# Fitting a helical minibinder to a bacterial β-barrel protein

How can helices grip a sheet that mixes oily side chains, glycines and charged groups? Nonpolar surfaces must match in shape, while any polar group that gets buried needs a partner to replace water. The target posing this problem is an outer membrane protein beta-barrel domain-containing protein from Vibrio, and the binder has 63 residues forming two helices joined by a loop.

Target sequence: MKNTILFLLLLPFASTSLMANEFNGSRIGAGFGWATADYDSYSTWYDGRTGDGISVTYGYDFNRVVGLNINYQKNDGTVDKSEFSGATYSLDLDIGWAFTFDSWSLKPYGALGFGKHSQDIKQYLGTSCSYGVCKDEFNEESIDGSGLSLGFGVRAQMNNGLYVELRDDALLVDSDSISGRTALIGGFKF

Starting binder: DEEVKIVIIFMIILLKFYKKFIKKHYKKGSKSYKYKIKFAKIMIKIFKKILKKIEEEEEEEEQ

Structure prediction before any mutation:
């Protein structure tokens, strides 16, 4: 069954030779993203935003259906005095259909891959005061893990190679913890 | 024709899998949960509409 399904998926792509070279090529892009998480591990409990930062993608489109992406996103910032510092790396395949128009194309896609998430958290606990001296209290935690990544997005590309995309992913960090990211990326295909 | 339909069906399956993945790992009622589920539902609806339109065009061409 699995081999038959894989074979059936490959046959239509092999028959698109007329269109294959129109869509193949490398992409490099950069933009801005933000992250959320639901950490529920032995040492770390957190649900909310985990920072934002630059998002960078290198990709290669094989045809109008399948592309490969290497992604990096920095997850830094301060939220309600809590400090976040981290990054997410991923390698995924985007699978969709590039609909072509006169001067541009639009590719809605799903994404399936694998990623690594590393996040440091300096969690603000409150301020304690004693004898006129006040001190902020923090709890420092770290999450590091890797796992399955699932997501989707939409990529719009002009014939001159300029593209923009918006994507949203979720990455399994461990059995009970997940990290999500959303990224708006602009770049060039060559 | 058949290859675009197969790809769209596969994308719908991936979106359903994504919904399941979010339902399993995000707290229900959170802002992130709501937006991710809503996004997936909208995308599934769009892809089903596209699939139906492609099938209608094929029937017209066969006539």
């Amino acid at each position: 069954m699995k081999n038959t399904i894989l074979f059936l998926l490959l046959l239509p792509f092999a028959s698109t030779s007329l269109m294959a070279n129109e869509f193949n090529g490398s992409r490099i892009g950069a933009g801005f993203g933000w992250a959320t998480a639901d950490y529920d591990s032995y040492s770390t409990w957190y649900d909310g935003r985990t920072g934002d930062g630059i998002s960078v993608t290198y990709g290669y489109d094989f045809n109008r259906v399948v592309g490969l992406n290497i992604n990096y996103q920095k997850n830094d910032g301060t939220v309600d005095k809590s400090e976040f510092s981290g990054a997410t790396y991923s390698l995924d395949l985007d699978i969709g259909w590039a609909f072509t128009f006169d001067s541009w194309s639009l590719k809605p896609y799903g994404a399936l891959g694998f990623g690594k998430h590393s996040q440091d958290i300096k969690q603000y606990l409150g301020t304690s005061c004693s004898y006129g001296v006040c001190k902020d209290e923090f709890n420092e935690e770290s999450i590091d893990g890797s796992g399955l990544s699932l997501g989707f997005g939409v990529r719009a590309q002009m014939n001159n190679g300029l593209y923009v995309e918006l994507r949203d992913d979720a990455l399994l960090v461990d059995s009970d913890s997940i990290s999500g990211r959303t990224a708006l990326i602009g770049g060039f295909k060559f | 024709d058949e290859e675009v339909k197969i790809v769209i069906i596969f994308m719908i399956i991936l979106l359903k899998f994504y919904k399941k993945f979010i339902k399993k790992h995000y707290k229900k009622g959170s802002k992130s949960y709501k937006y991710k589920i809503k996004f997936a539902k909208i995308m599934i609806k769009i892809f089903k509409k596209i699939l139906k339109k492609i099938e209608e065009e094929e029937e017209e061409e066969e006539q």

All structures and outcomes here are computed, and none has been checked by experiment. Each trial mutates the template, the best binder so far, and is compared with it.

## Trial 1: Phe10 to Leu, Tyr18 to Asn

Can the first helix do with smaller side chains at these positions?

Prediction: The variant comes out behind, with no reliable placement on the target. In the template, Phe10 rests on target Ile95, while Tyr18 covers target Leu150, Gly151 and Phe152 and hydrogen-bonds to Asp168. Losing aromatic surface may matter, but neither mutation can be singled out.

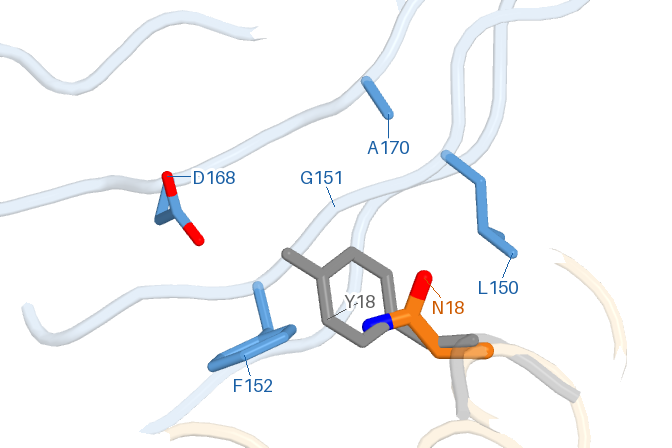
Tyr18 to Asn near target Leu150, Phe152 and Asp168, with the old side chain gray, the new one orange and target residues blue. Only one of the repeated predictions is pictured each time, with dashes for its possible hydrogen bonds; the text goes by what most predictions agree on, which may be fewer bonds.

## Trial 2: Ile6 to Pro, Phe21 to Tyr

What do a proline and an added hydroxyl do to the first helix?

Prediction: The pair is neutral. Position 6 makes no lasting target contact either way. Tyr21 keeps phenylalanine's contacts with target Leu150, Ala170, Leu172 and Ile178 and adds hydrogen bonds to the backbone of Leu148 and Leu172. Losses elsewhere, including binder Glu3's contact with target Trp97, may offset them.

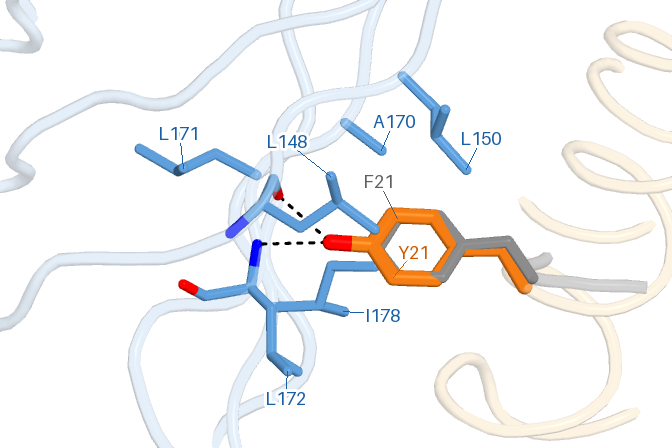
Phe21 to Tyr among target Leu148, Leu150, Leu172 and Ile178.

## Trial 3: Tyr26 to Ile

Can an aliphatic residue replace the loop's tyrosine?

Prediction: This is a poorer predicted binder, and its pose is uncertain. Tyr26 lies against target Ile178 and hydrogen-bonds to Thr36 and the Gly180 backbone. Isoleucine's side chain cannot form such bonds, which probably help position the loop.

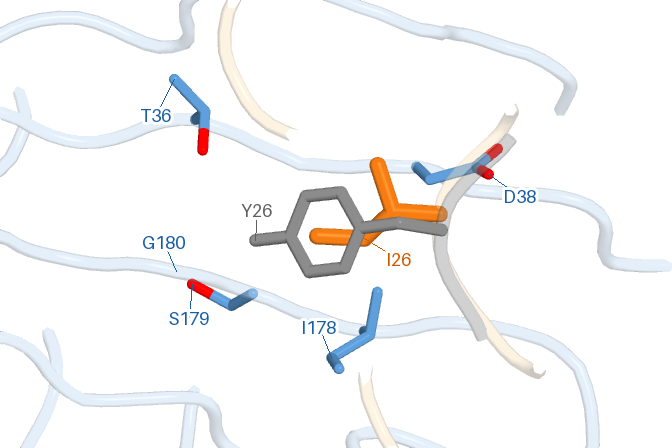
Tyr26 to Ile beside target Thr36, Ile178 and Gly180.

## Trial 4: Ile6 to Ser, Phe17 to Tyr

How does the first helix take two more polar side chains?

Prediction: The modelled complex is about as favorable as before. Position 6 stays clear of the target, and either ring at 17 only grazes target Leu150, so little packing is at stake.

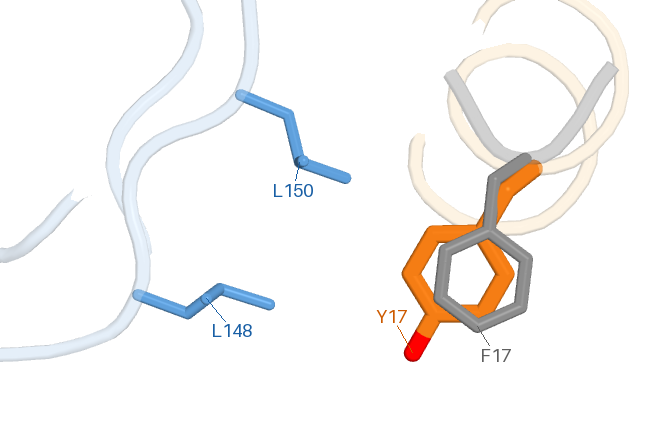
Phe17 to Tyr near target Leu148 and Leu150.

## Trial 5: Glu3 to Leu, Tyr18 to His

What follows from removing a charge and shrinking a ring?

Prediction: The mutations are computed to be unfavorable, and no dependable pose emerges. Glu3 had touched target Trp97. Histidine may cover the target's Leu150–Phe152 patch less well than tyrosine, though its effect is not isolated.

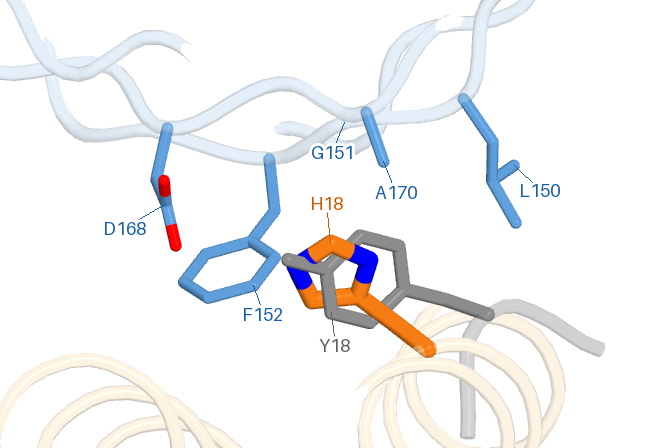
Tyr18 to His near target Leu150, Phe152 and Asp168.

## Trial 6: Val4 to Leu, Met43 to Phe

Is there room for more hydrophobic bulk on both helices?

Prediction: The variant comes out far ahead and becomes the template. Leu4 keeps valine's contact with target Trp97 and also reaches Phe99. Met43 only brushed target Pro108 and Val154, whereas Phe43 settles against Phe152 and Gly153. Glycine leaves room for a ring to approach the sheet, so better filling is a plausible cause, with either mutation or both responsible.

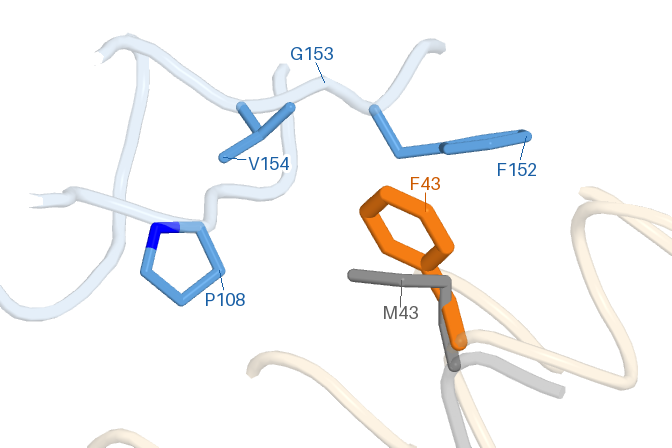
Met43 to Phe by target Pro108, Phe152, Gly153 and Val154.

## Trial 7: Tyr26 to Phe

Does the loop need its tyrosine hydroxyl?

Prediction: Removing it is deleterious. Phe26 touches target Asp38 and Ile178, but the hydrogen bonds to Thr36 and Gly180 disappear. A new bond from binder Ser32 to target Thr36 apparently cannot compensate. As with isoleucine, a nonpolar side chain seems insufficient here.

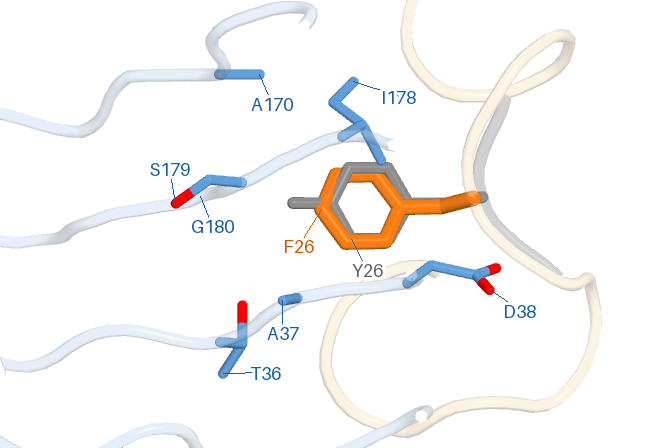
Tyr26 to Phe near target Thr36, Asp38, Ile178 and Gly180, with the old binder laid onto the new pose.

## Trial 8: Tyr26 to Phe, Phe39 to Val

What if that loop mutation comes with a smaller residue in the second helix?

Prediction: The combination is predicted to destabilize the complex severely. The loop again loses its tyrosine hydrogen bonds. Val39 still touches target Phe152, but binder Phe43 trades target Gly153 for Val154. Since Phe26 alone costs less, valine probably adds to the damage, perhaps by underfilling the space.

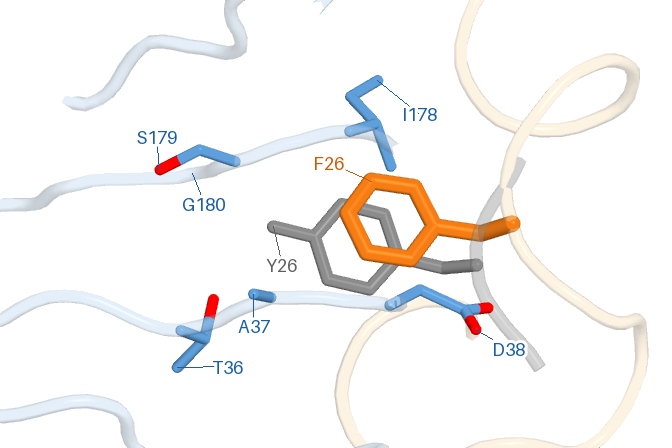
Tyr26 to Phe near target Thr36, Ile178 and Gly180.

## Trial 9: Met11 to Ile, Lys36 to Leu

How do branched aliphatic residues fare at these positions?

Prediction: The variant falls far behind and has no trustworthy pose. Met11 had lain across target Ile95, Gly96 and Tyr109, and Lys36 had formed a salt bridge with target Asp168. Isoleucine may fit less well than flexible methionine, and leucine cannot partner an acid, but the effects are inseparable here.

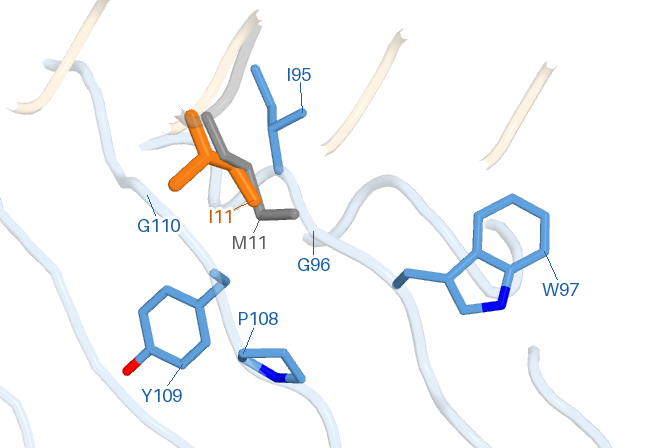
Met11 to Ile near target Ile95, Gly96 and Tyr109.

## Trial 10: Phe21 to Tyr, His25 to Leu

What happens when a hydroxyl and a leucine arrive late in the first helix?

Prediction: The result is a poorer predicted binder. Tyr21 again bonds to the target backbone but loses its packing with Ala170, Leu172 and Ile178. Leu25 retains target Ile178 and gives up Leu172. Tyr21 was tolerated in an earlier pairing, which casts suspicion on Leu25 without proving it responsible.

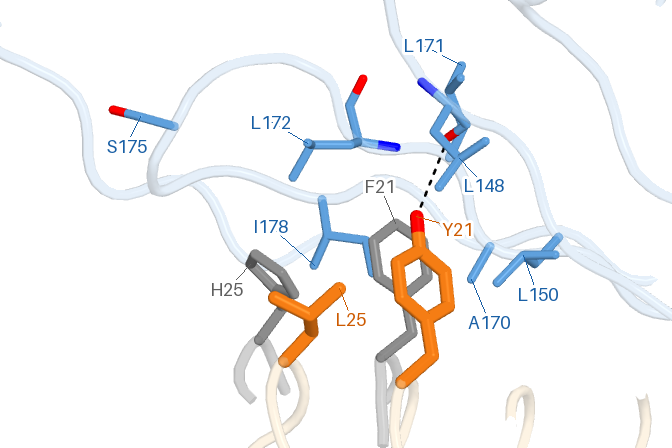
Phe21 to Tyr and His25 to Leu near target Leu148, Leu150, Leu172 and Ile178.

## Trial 11: Ser32 to Leu

Can the second helix carry a larger residue near its start?

Prediction: The mutation is strongly deleterious. Leu32 keeps serine's contact with target Thr36 and adds Gly48, so the contacts do not explain the result. Crowding near the loop's hydrogen bonds is one possibility.

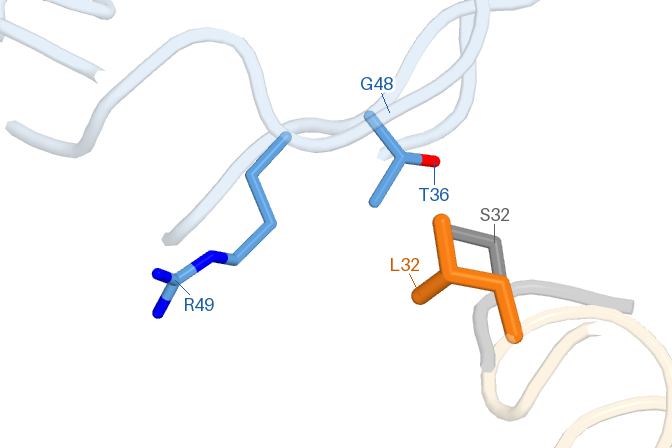
Ser32 to Leu by target Thr36, Gly48 and Arg49.

## Trial 12: Val7 to Phe, Met11 to Asn

What comes of placing a ring and an amide one turn apart?

Prediction: Together they are computed to be unfavorable. Phe7 keeps target Val65 and Trp97 but exchanges Gly96 for Pro12. Asn11 replaces methionine's packing with hydrogen bonds to the backbone of target Ile95 and Gly110. These may not repay the lost nonpolar contact, although Phe7 could also contribute.

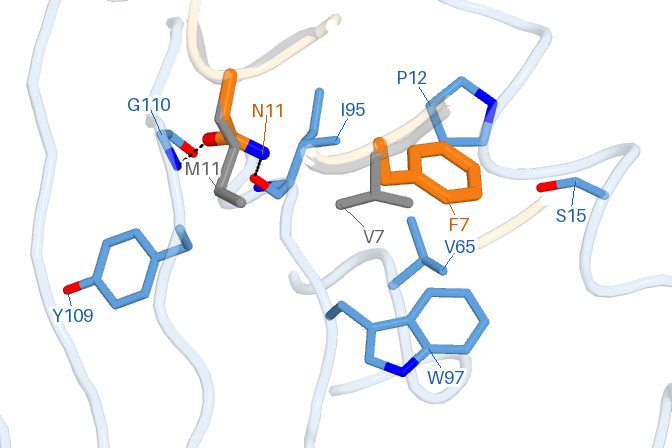
Val7 to Phe and Met11 to Asn near target Val65, Ile95, Trp97 and Gly110, with the old binder laid onto the new pose.

## Trial 13: Leu14 to Ala, Leu15 to Val

Can the middle of the first helix be trimmed?

Prediction: The trimmed binder comes out behind. Ala14 no longer reaches target Gly110, while Val15 still meets Phe152. Binder Met11 also loses target Ile95, suggesting a looser fit along this stretch.

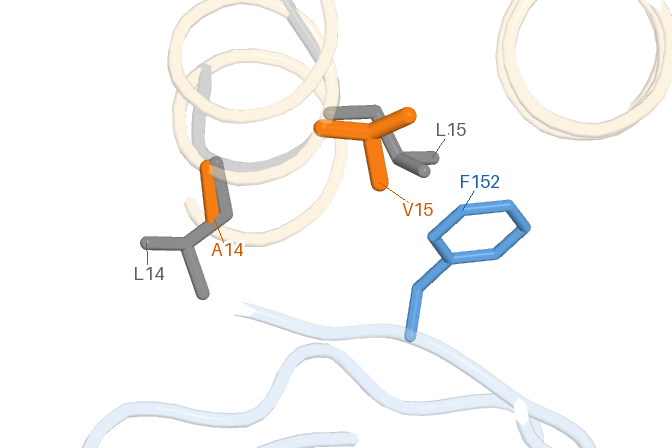
Leu14 to Ala and Leu15 to Val near target Phe152, with the old binder laid onto the new pose.

## Trial 14: Glu3 to Asp

Does the length of this acidic side chain matter?

Prediction: Shortening it is neutral. Both residues carry the same charge and touch target Trp97, so the template stays.

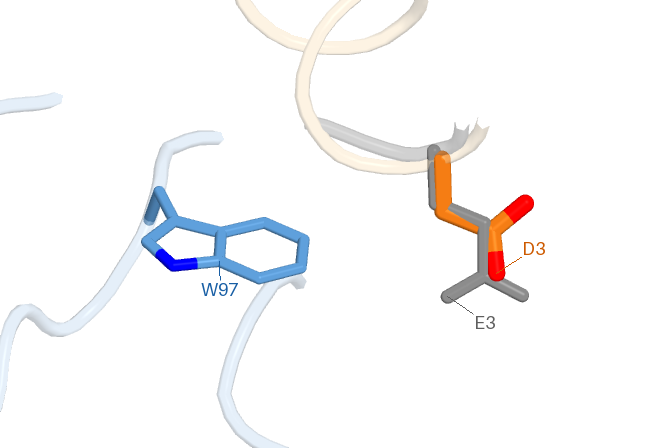
Glu3 to Asp beside target Trp97.

## Trial 15: Tyr18 to Phe, Lys36 to His

What if one helix loses a hydroxyl while the other trades an amine for an imidazole?

Prediction: The pair is beneficial and is carried forward. Phe18 gives up the hydrogen bond to target Asp168 but keeps Leu150, Gly151 and Phe152 and adds Asp169 and Ala170. His36 replaces the salt bridge with hydrogen bonds to target Asp168 and Thr36, and touches Gly180. Binder Tyr35 also gains a bond to target Trp34. The mutations may complement each other, with histidine satisfying the acid while phenylalanine covers the sheet.

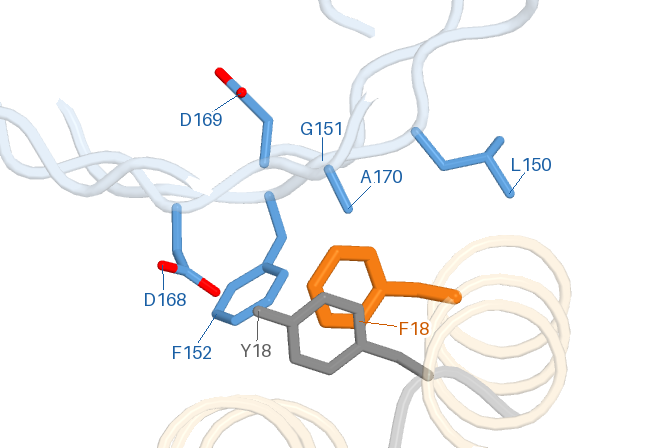
Tyr18 to Phe over target Leu150, Gly151, Phe152, Asp168 and Ala170.

## Trial 16: Ile6 to Asp, Phe18 to Pro

How does the first helix respond to an acid and a proline?

Prediction: The mutations destabilize the modelled complex. Asp6 loses isoleucine's contact with target Phe13, and Pro18 retains only target Phe152. The pose shifts, taking binder Leu4 off target Trp97 and Phe99. Position 6 tolerated earlier mutations, so Pro18, which removes the aromatic ring and can kink a helix, is the likelier cause.

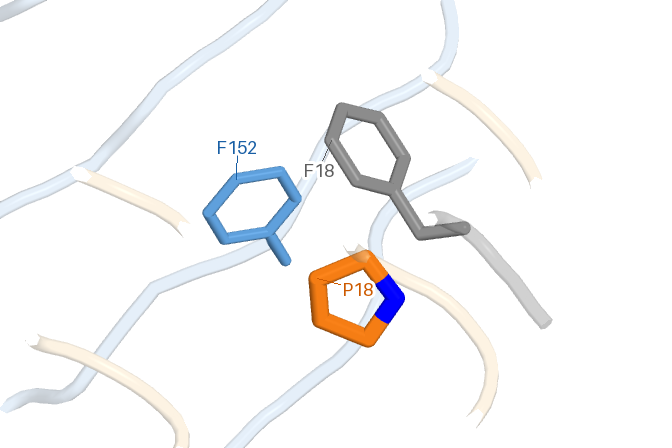
Phe18 to Pro near target Phe152, with the old binder laid onto the new pose.

## Trial 17: Phe21 to Leu

Does position 21 need an aromatic ring?

Prediction: Leucine gives a better predicted binder and becomes the template. It keeps target Leu172 and Ile178 while releasing Leu150 and Ala170, and binder Tyr26 gains packing against target Thr36. The contacts alone do not explain the gain, though a smaller residue may let its neighbors settle.

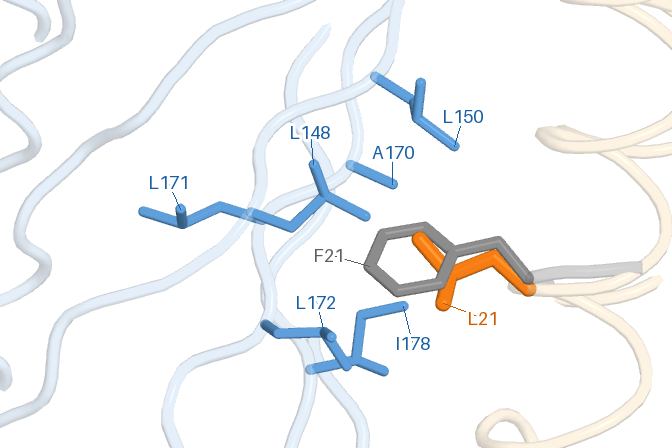
Phe21 to Leu among target Leu150, Ala170, Leu172 and Ile178.

## What this target wants from a binder

The best design comes out far ahead of the starting binder in the prediction, and its interface is modelled with confidence. It carries Val4 to Leu, Tyr18 to Phe, Phe21 to Leu, Lys36 to His and Met43 to Phe.

Final binder: DEELKIVIIFMIILLKFFKKLIKKHYKKGSKSYKYHIKFAKIFIKIFKKILKKIEEEEEEEEQ

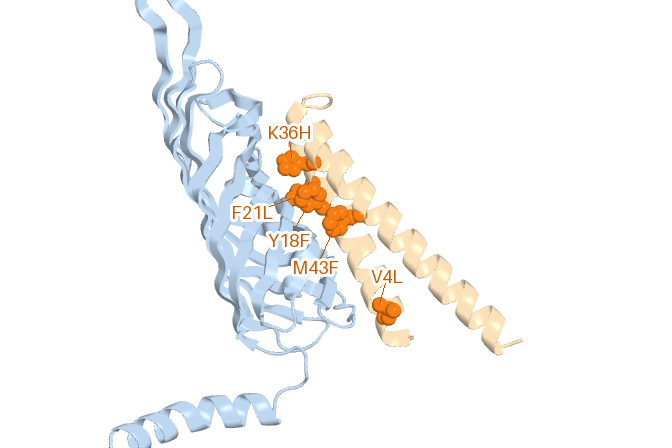
The final complex, with the target pale blue, the binder pale orange and the mutated side chains as orange spheres.

The predictions favor a continuous hydrophobic face. Binder Leu4, Val7, Phe10, Met11 and Leu14 cover the target's Ile95–Phe99 stretch, Tyr109 and Gly110. Binder Leu15, Phe18, Phe39 and Phe43 surround target Phe152, with rings at 18 and 43 lying over glycines. Binder Leu21 and His25 meet target Leu172 and Ile178.

They also favor specific polar partners: binder Tyr26, with its hydroxyl, for target Thr36 and Gly180, and binder His36 for target Thr36 and Asp168. Positions 6 and 17 appear more forgiving, and position 3 accepts either acid.

The predictions argue against a nonpolar residue at 26 and leucine at 32. Less directly, since these mutations came in pairs, they discourage replacing Met11, trimming positions 14, 15 or 39, and putting asparagine, histidine or proline at 18.